The target is a GNAT family N-acetyltransferase from Flavobacterium.

Target sequence: MNMNKIDLVTIVPFSQEYKTAIKTLNEEWLQLHFKIEAEDERVLSDPKKHIIDQGGHIYYAFLENQIVGTVSLIKVNDNAYELSKMAVSSKYQGYGIGKKLLEHVIKEAQAIKIDKLLLYSNRKLKSALHLYYQHGFIEVPLGATNYERADIKMERNMK

Starting minibinder sequence: GAEELLKELAKASPKGKEPVLRQLLPIMEKLLKNGQYEELVDAYQPNAAAFHQNRKYFSKSFKKAFGQLMKDSVEKAAELEKNQ

Predicted complex (target, then binder):
Amino acid sequence: MNMNKIDLVTIVPFSQEYKTAIKTLNEEWLQLHFKIEAEDERVLSDPKKHIIDQGGHIYYAFLENQIVGTVSLIKVNDNAYELSKMAVSSKYQGYGIGKKLLEHVIKEAQAIKIDKLLLYSNRKLKSALHLYYQHGFIEVPLGATNYERADIKMERNMK
Amino acid sequence: GAEELLKELAKASPKGKEPVLRQLLPIMEKLLKNGQYEELVDAYQPNAAAFHQNRKYFSKSFKKAFGQLMKDSVEKAAELEKNQ
């Protein structure tokens, strides 16, 4: 007997039926931890235009027939994508949903043969950073970023 | 069996998925009732994925029935976690 709630979390790609969920979840998460920045407003106001139409991907986690989390792959160039806009509902923190979303994104990147995943984060997010290190991300020089909150950049080689 | 229906589900058009899912629903309900949780989880994932991706094409009665299976399955999992 090995059934746990995390085994019933199901991850599906974007559809227009759920277009507002990425904004709702990300704004909730940002208000708890940071502030909503201009780049967030731009991307979240029209995620189809700014993510999907640019060659990116959006994924939703479902539990109990509700969207409980999301993550995006934003295209940087033909060989590199940014893992971004990860948010888990505050009601479902601690269930391992963030880990499941990360594992899904890595699997999808492998299937579509993306060469490199990168992400920006903040050093105060200790558990998130631990999770990224456990899944093969390493810290790289930060460089320029569109977000004031970003103080660490990480990359994973997908080859 | 369930494996044959899951193959049909993968091949079916979005509008054609409801009849296949309707045949899978009682199978999953039986797995839940009998405590066959590994088999339930294995069937649950492709069925739940198909449901969420295509539910705009489904009848209200089917959406209610499948939604109830999802709730019952999560509720049972929560009970088992508390007893660990």

Every structure and every judgement of binding here comes from computation, and none has been measured.

The first step makes the replacement Q36N in a binder loop, where Gln36 has no lasting contact with the target. The variant's predicted grip is far looser than that of the starting design, which remains the parent, the best design so far. No reliable bound arrangement emerges. Asparagine keeps the amide on a shorter side chain and may change the loop leading into helix 3, but the contacts do not explain the loss.

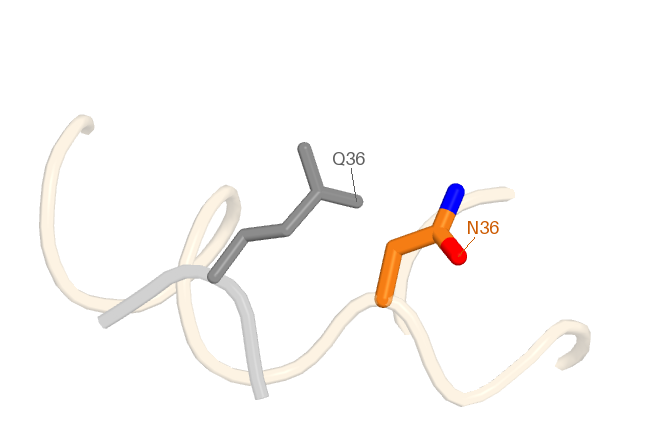
Q36N is shown with the old side chain in gray and the new one in orange; target residues, blue in these close-ups, are too distant to be drawn here. Each close-up shows one of several predicted models, with close polar atoms joined by dashes; the description keeps to bonds found in a majority of the models.

The next replacement, L32M, is in the binder's helix 2, where Leu32 only grazes the target's Met3. The computed verdict is much weaker binding, so leucine stays. The variant cannot be placed on the target with confidence. With so little direct contact, Leu32 may matter mainly for how the binder's helices fit together, a job that flexible, unbranched methionine could do less well.

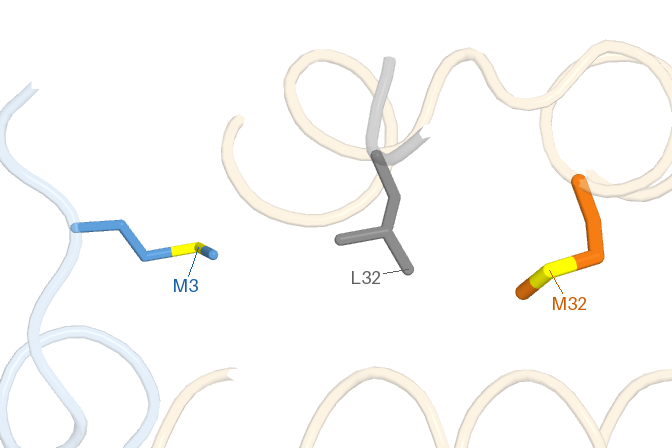
L32M is shown with the target's Met3.

L40F puts an aromatic ring in the binder's helix 3, where Leu40 rests against the target's Met3. The model suggests that this leaves affinity far lower than before, and the parent is kept. There is no dependable complex from which to read new contacts. Phenylalanine is still hydrophobic, but its ring may be too bulky for a space where several binder side chains gather around one methionine.

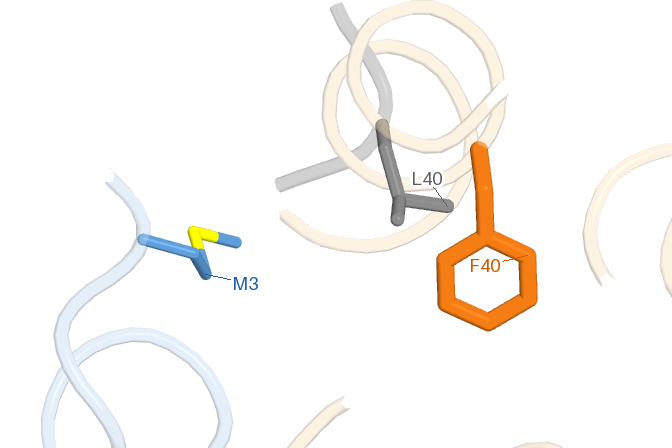
L40F is shown with the target's Met3.

E81S shortens a side chain near the end of the binder's helix 4. Glu81 lies against the target's Asn4 and Lys5 and hydrogen bonds to the backbone of that lysine. The variant is predicted to be a better binder than the parent, and E81S is carried forward.

Ser81 makes no consistent contact with the target, but the interface shifts elsewhere. The binder's His52 gains a hydrogen bond to the backbone of the target's Glu64, and the binder's Met70 now leans on that same glutamate. Both stop packing against the target's Asn65, and the binder's Arg55 loses its salt bridge with the target's Glu17. Removing a long, charged side chain may let the helices settle more comfortably, enough to outweigh the polar contacts given up.

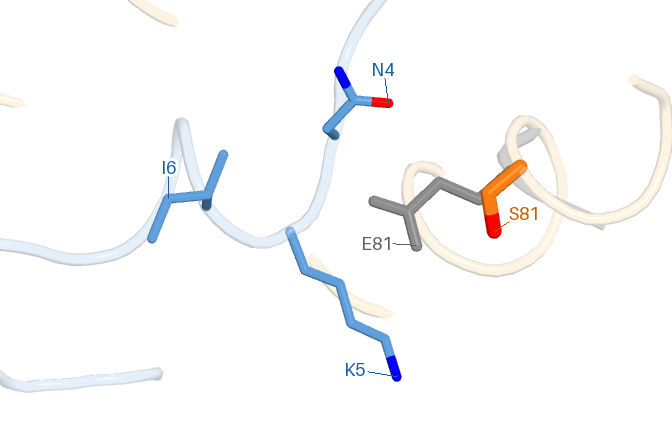
E81S is shown with the target's Asn4, Lys5 and Ile6.

Q53M changes a position in the binder's helix 3 where Gln53 sits against the target's Val12 and Pro13. This binder is expected to bind more avidly than the parent and takes its place, carrying both E81S and Q53M. Met53 touches the same two residues, while the binder's Glu38 picks up a contact with the target's Met1. Valine and proline offer a nonpolar surface, which probably suits methionine better than a polar amide of similar reach.

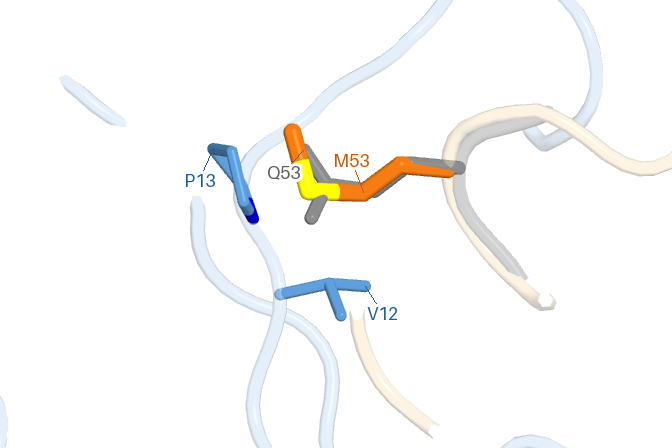
Q53M is shown with the target's Val12 and Pro13.

K76E reverses a charge in the binder's helix 4, where Lys76 lies along the target's Met3. The modelled hold on the target is far looser than before, so lysine is retained. The prediction settles on no trustworthy complex. Lysine's long hydrocarbon stem can cover a methionine while keeping its charge in solvent, whereas glutamate brings a negative charge closer in. Either the shorter stem or the reversed charge could be responsible.

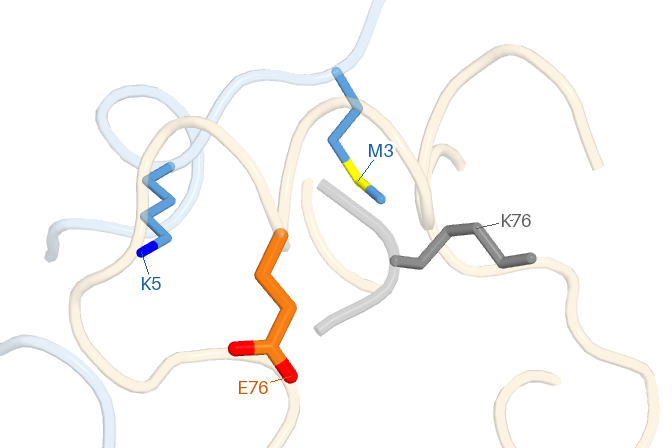
K76E is shown with the target's Met3 and Lys5.

P26K replaces a proline in the binder's helix 2 that makes no regular contact with the target. Predicted binding worsens sharply, and the parent stands. Lys26 also stays clear of the target, yet the binder's Leu40 loses the target's Met3, and the binder's His52 and Met70 both lose the target's Glu64. Proline restricts the backbone, so it may set a shape in helix 2 that supports the binding face from a distance.

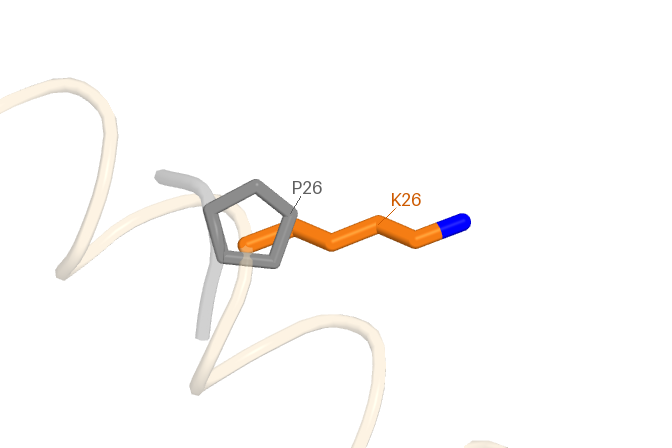
P26K is shown with no target residue near enough to draw.

E29K swaps a negative charge for a positive one in the same binder helix, where Glu29 has no stable target partner. The model puts affinity about where it was, and the replacement is not adopted. Lys29 finds no partner either, and the other contacts are unchanged. This position probably faces solvent, where either long, charged side chain is acceptable.

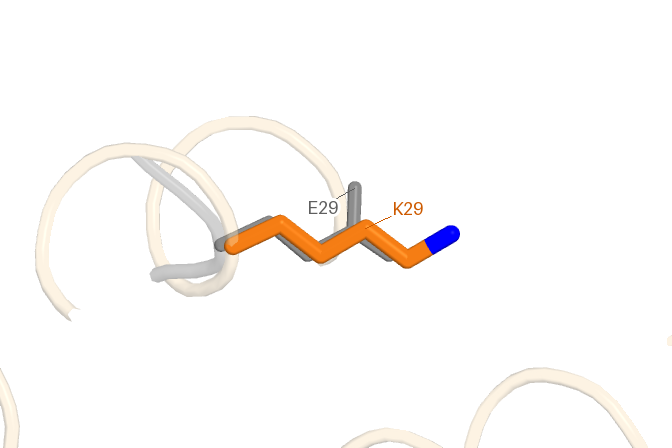
E29K is shown with no target residue within drawing range.

Y44I trades an aromatic side chain for a smaller, branched one in the binder's helix 3, where Tyr44 presses on the target's Leu8. The variant is modelled as a worse binder than the parent, so tyrosine stays. Ile44 still reaches Leu8, but other contacts go: the binder's Gln45 no longer packs against the target's Thr10, the binder's Arg55 loses its hydrogen bond to the target's Asn65, and the binder's Met70 leaves the target's Glu64. The broad ring may hold the two proteins at a spacing that isoleucine cannot maintain.

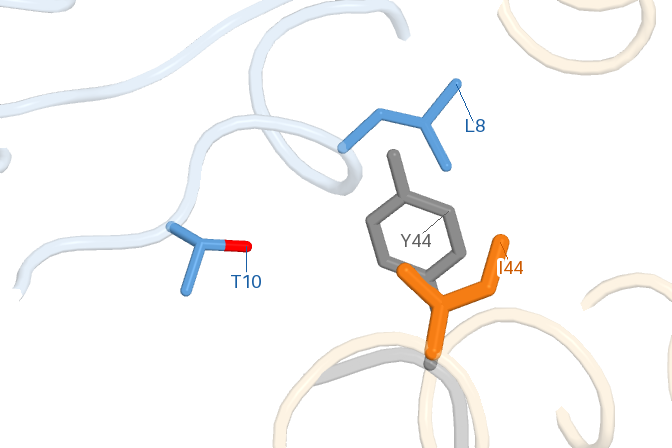
Y44I is shown with the target's Leu8 and Thr10.

R55Y lies further along the binder's helix 3. In the parent, Arg55 rests on the target's Glu17 and Tyr18 and hydrogen bonds to its Asn65. The variant is expected to bind about as avidly as the parent, which is kept. Tyr55 only brushes Tyr18 and Asn65. Meanwhile the binder's Lys71 gains contact with the target's Glu64, and the binder's Leu80 loses the target's Met3. These changes may offset each other, or the arginine's contacts may contribute little.

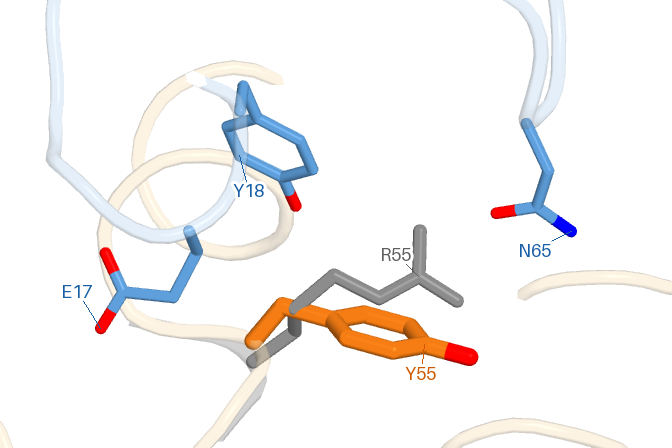
R55Y is shown with the target's Glu17, Tyr18 and Asn65.

M53F returns to the binder position where Met53 covers the target's Val12 and Pro13. The computed grip is far looser than before, and methionine remains. No convincing binding geometry is found. Taken with the gain from glutamine to methionine, this suggests that nonpolar character alone is insufficient: the patch seems to suit a slim, flexible side chain better than a rigid ring.

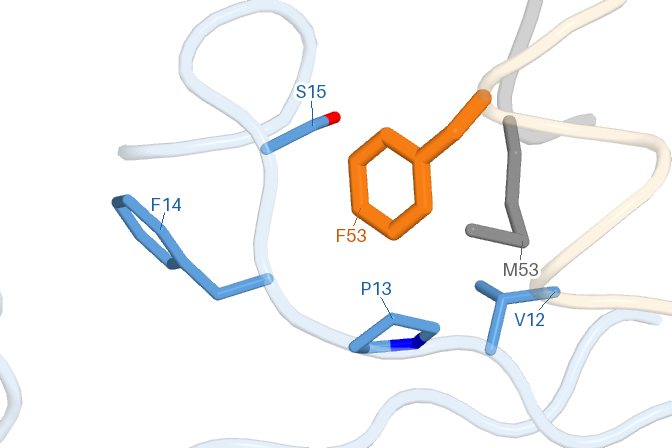
M53F is shown with the target's Val12, Pro13, Phe14 and Ser15.

L32A trims the binder's Leu32, which lightly touches the target's Met3, to a methyl side chain. The predicted verdict is a large loss of binding, and the replacement is dropped. Ala32 has no persistent target contact. The binder's Glu38, His52 and Ser73 also lose their respective contacts with the target's Met1, Glu64 and Leu8. Since both methionine and alanine fare badly here, leucine's particular size and shape probably help brace the binding helices.

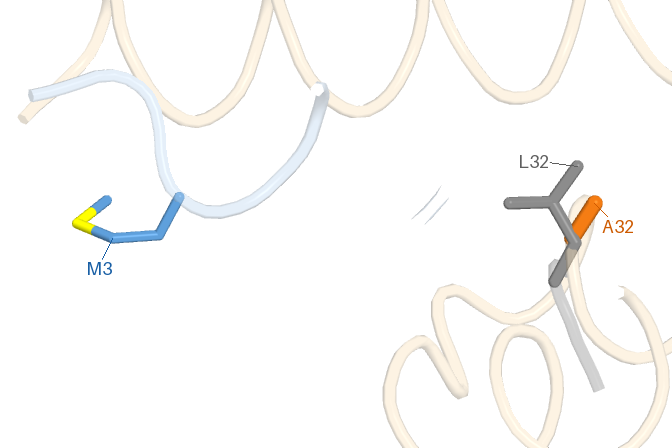
L32A is shown with the target's Met3.

L80W introduces a tryptophan into the binder's helix 4, where Leu80 sits against the target's Met3. The model suggests much lower affinity, so the parent is unchanged. The variant's position on the target is too uncertain to assign contacts. As with L40F, an aromatic side chain may overfill the space around that methionine.

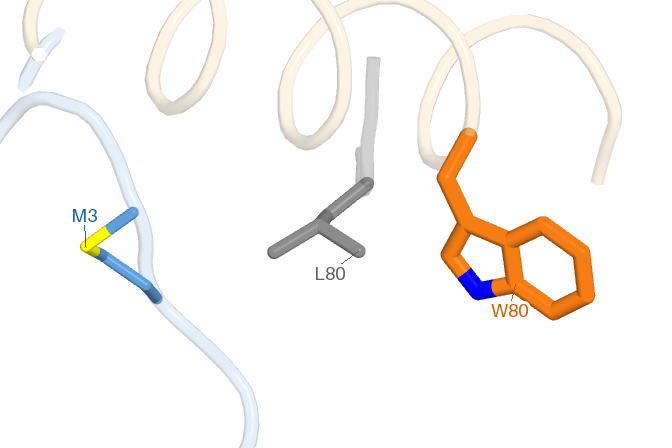
L80W is shown with the target's Met3.

K76D places a short acidic side chain where the binder's Lys76 flanks the target's Met3. The variant is predicted to be a far worse binder than the parent and is set aside. As with glutamate, no reliable complex appears. Both acids shorten the nonpolar stem and reverse the charge, so these two steps cannot tell us which feature of lysine matters more.

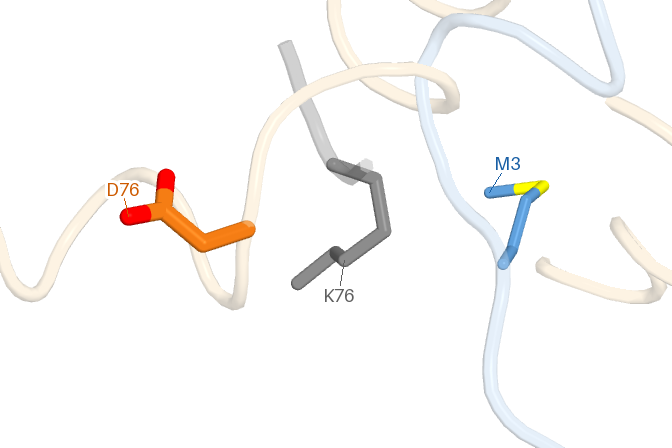
K76D is shown with the target's Met3.

V41L adds a carbon to a side chain in the binder's helix 3, where Val41 fits against the target's Met3 and Asp7. This binder is expected to bind far less avidly than the parent, so valine stays. The model offers no firm placement for the variant. Leucine generally favors helices more than valine does, so the likelier problem is its extra reach in a tight part of the interface.

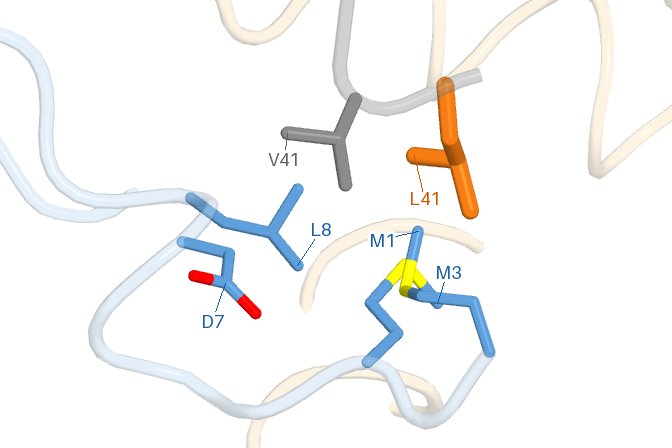
V41L is shown with the target's Met1, Met3, Asp7 and Leu8.

The best design overall carries E81S and Q53M. It is predicted to bind better than the starting design, with a confidently modelled interface.

Final sequence: GAEELLKELAKASPKGKEPVLRQLLPIMEKLLKNGQYEELVDAYQPNAAAFHMNRKYFSKSFKKAFGQLMKDSVEKAAELSKNQ

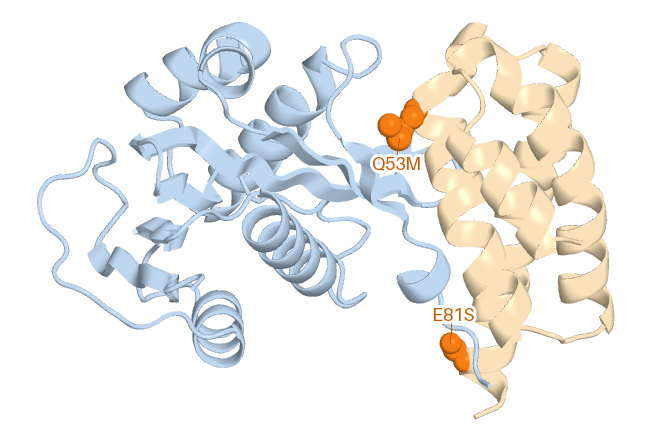
The final complex is shown with the target in pale blue, the binder in pale orange and the side chains changed by E81S and Q53M as orange spheres.

The predictions favor a binder whose helices 3 and 4 fit closely around the target's Met3, using Tyr37, Leu40, Val41, Lys76, Ala77 and Leu80. Among the side chains compared, they prefer leucine at binder positions 40 and 80, compact valine at 41 and lysine at 76. Further along, they favor tyrosine at 44 against the target's Leu8, and flexible, nonpolar methionine at 53 against the target's Val12 and Pro13. Small serine is preferred to glutamate at 81, while binder positions 29 and 55 each tolerate the one alternative tried.

Other modelled contacts remain untested by replacement. The binder's Gln45 hydrogen bonds to the target's Thr10 and the backbone of its Asp7 and Val9. The binder's His52 links the target's Tyr18, Phe62 and Glu64, and the binder's Val74 nestles among the target's Lys5, Leu8, Leu63 and Glu64.

The predictions argue against extra bulk around the target's Met3, an acid at binder position 76, phenylalanine at 53 and isoleucine at 44. They also favor keeping the binder's Pro26, Leu32 and Gln36, which touch the target little or not at all but may hold the binding face in shape.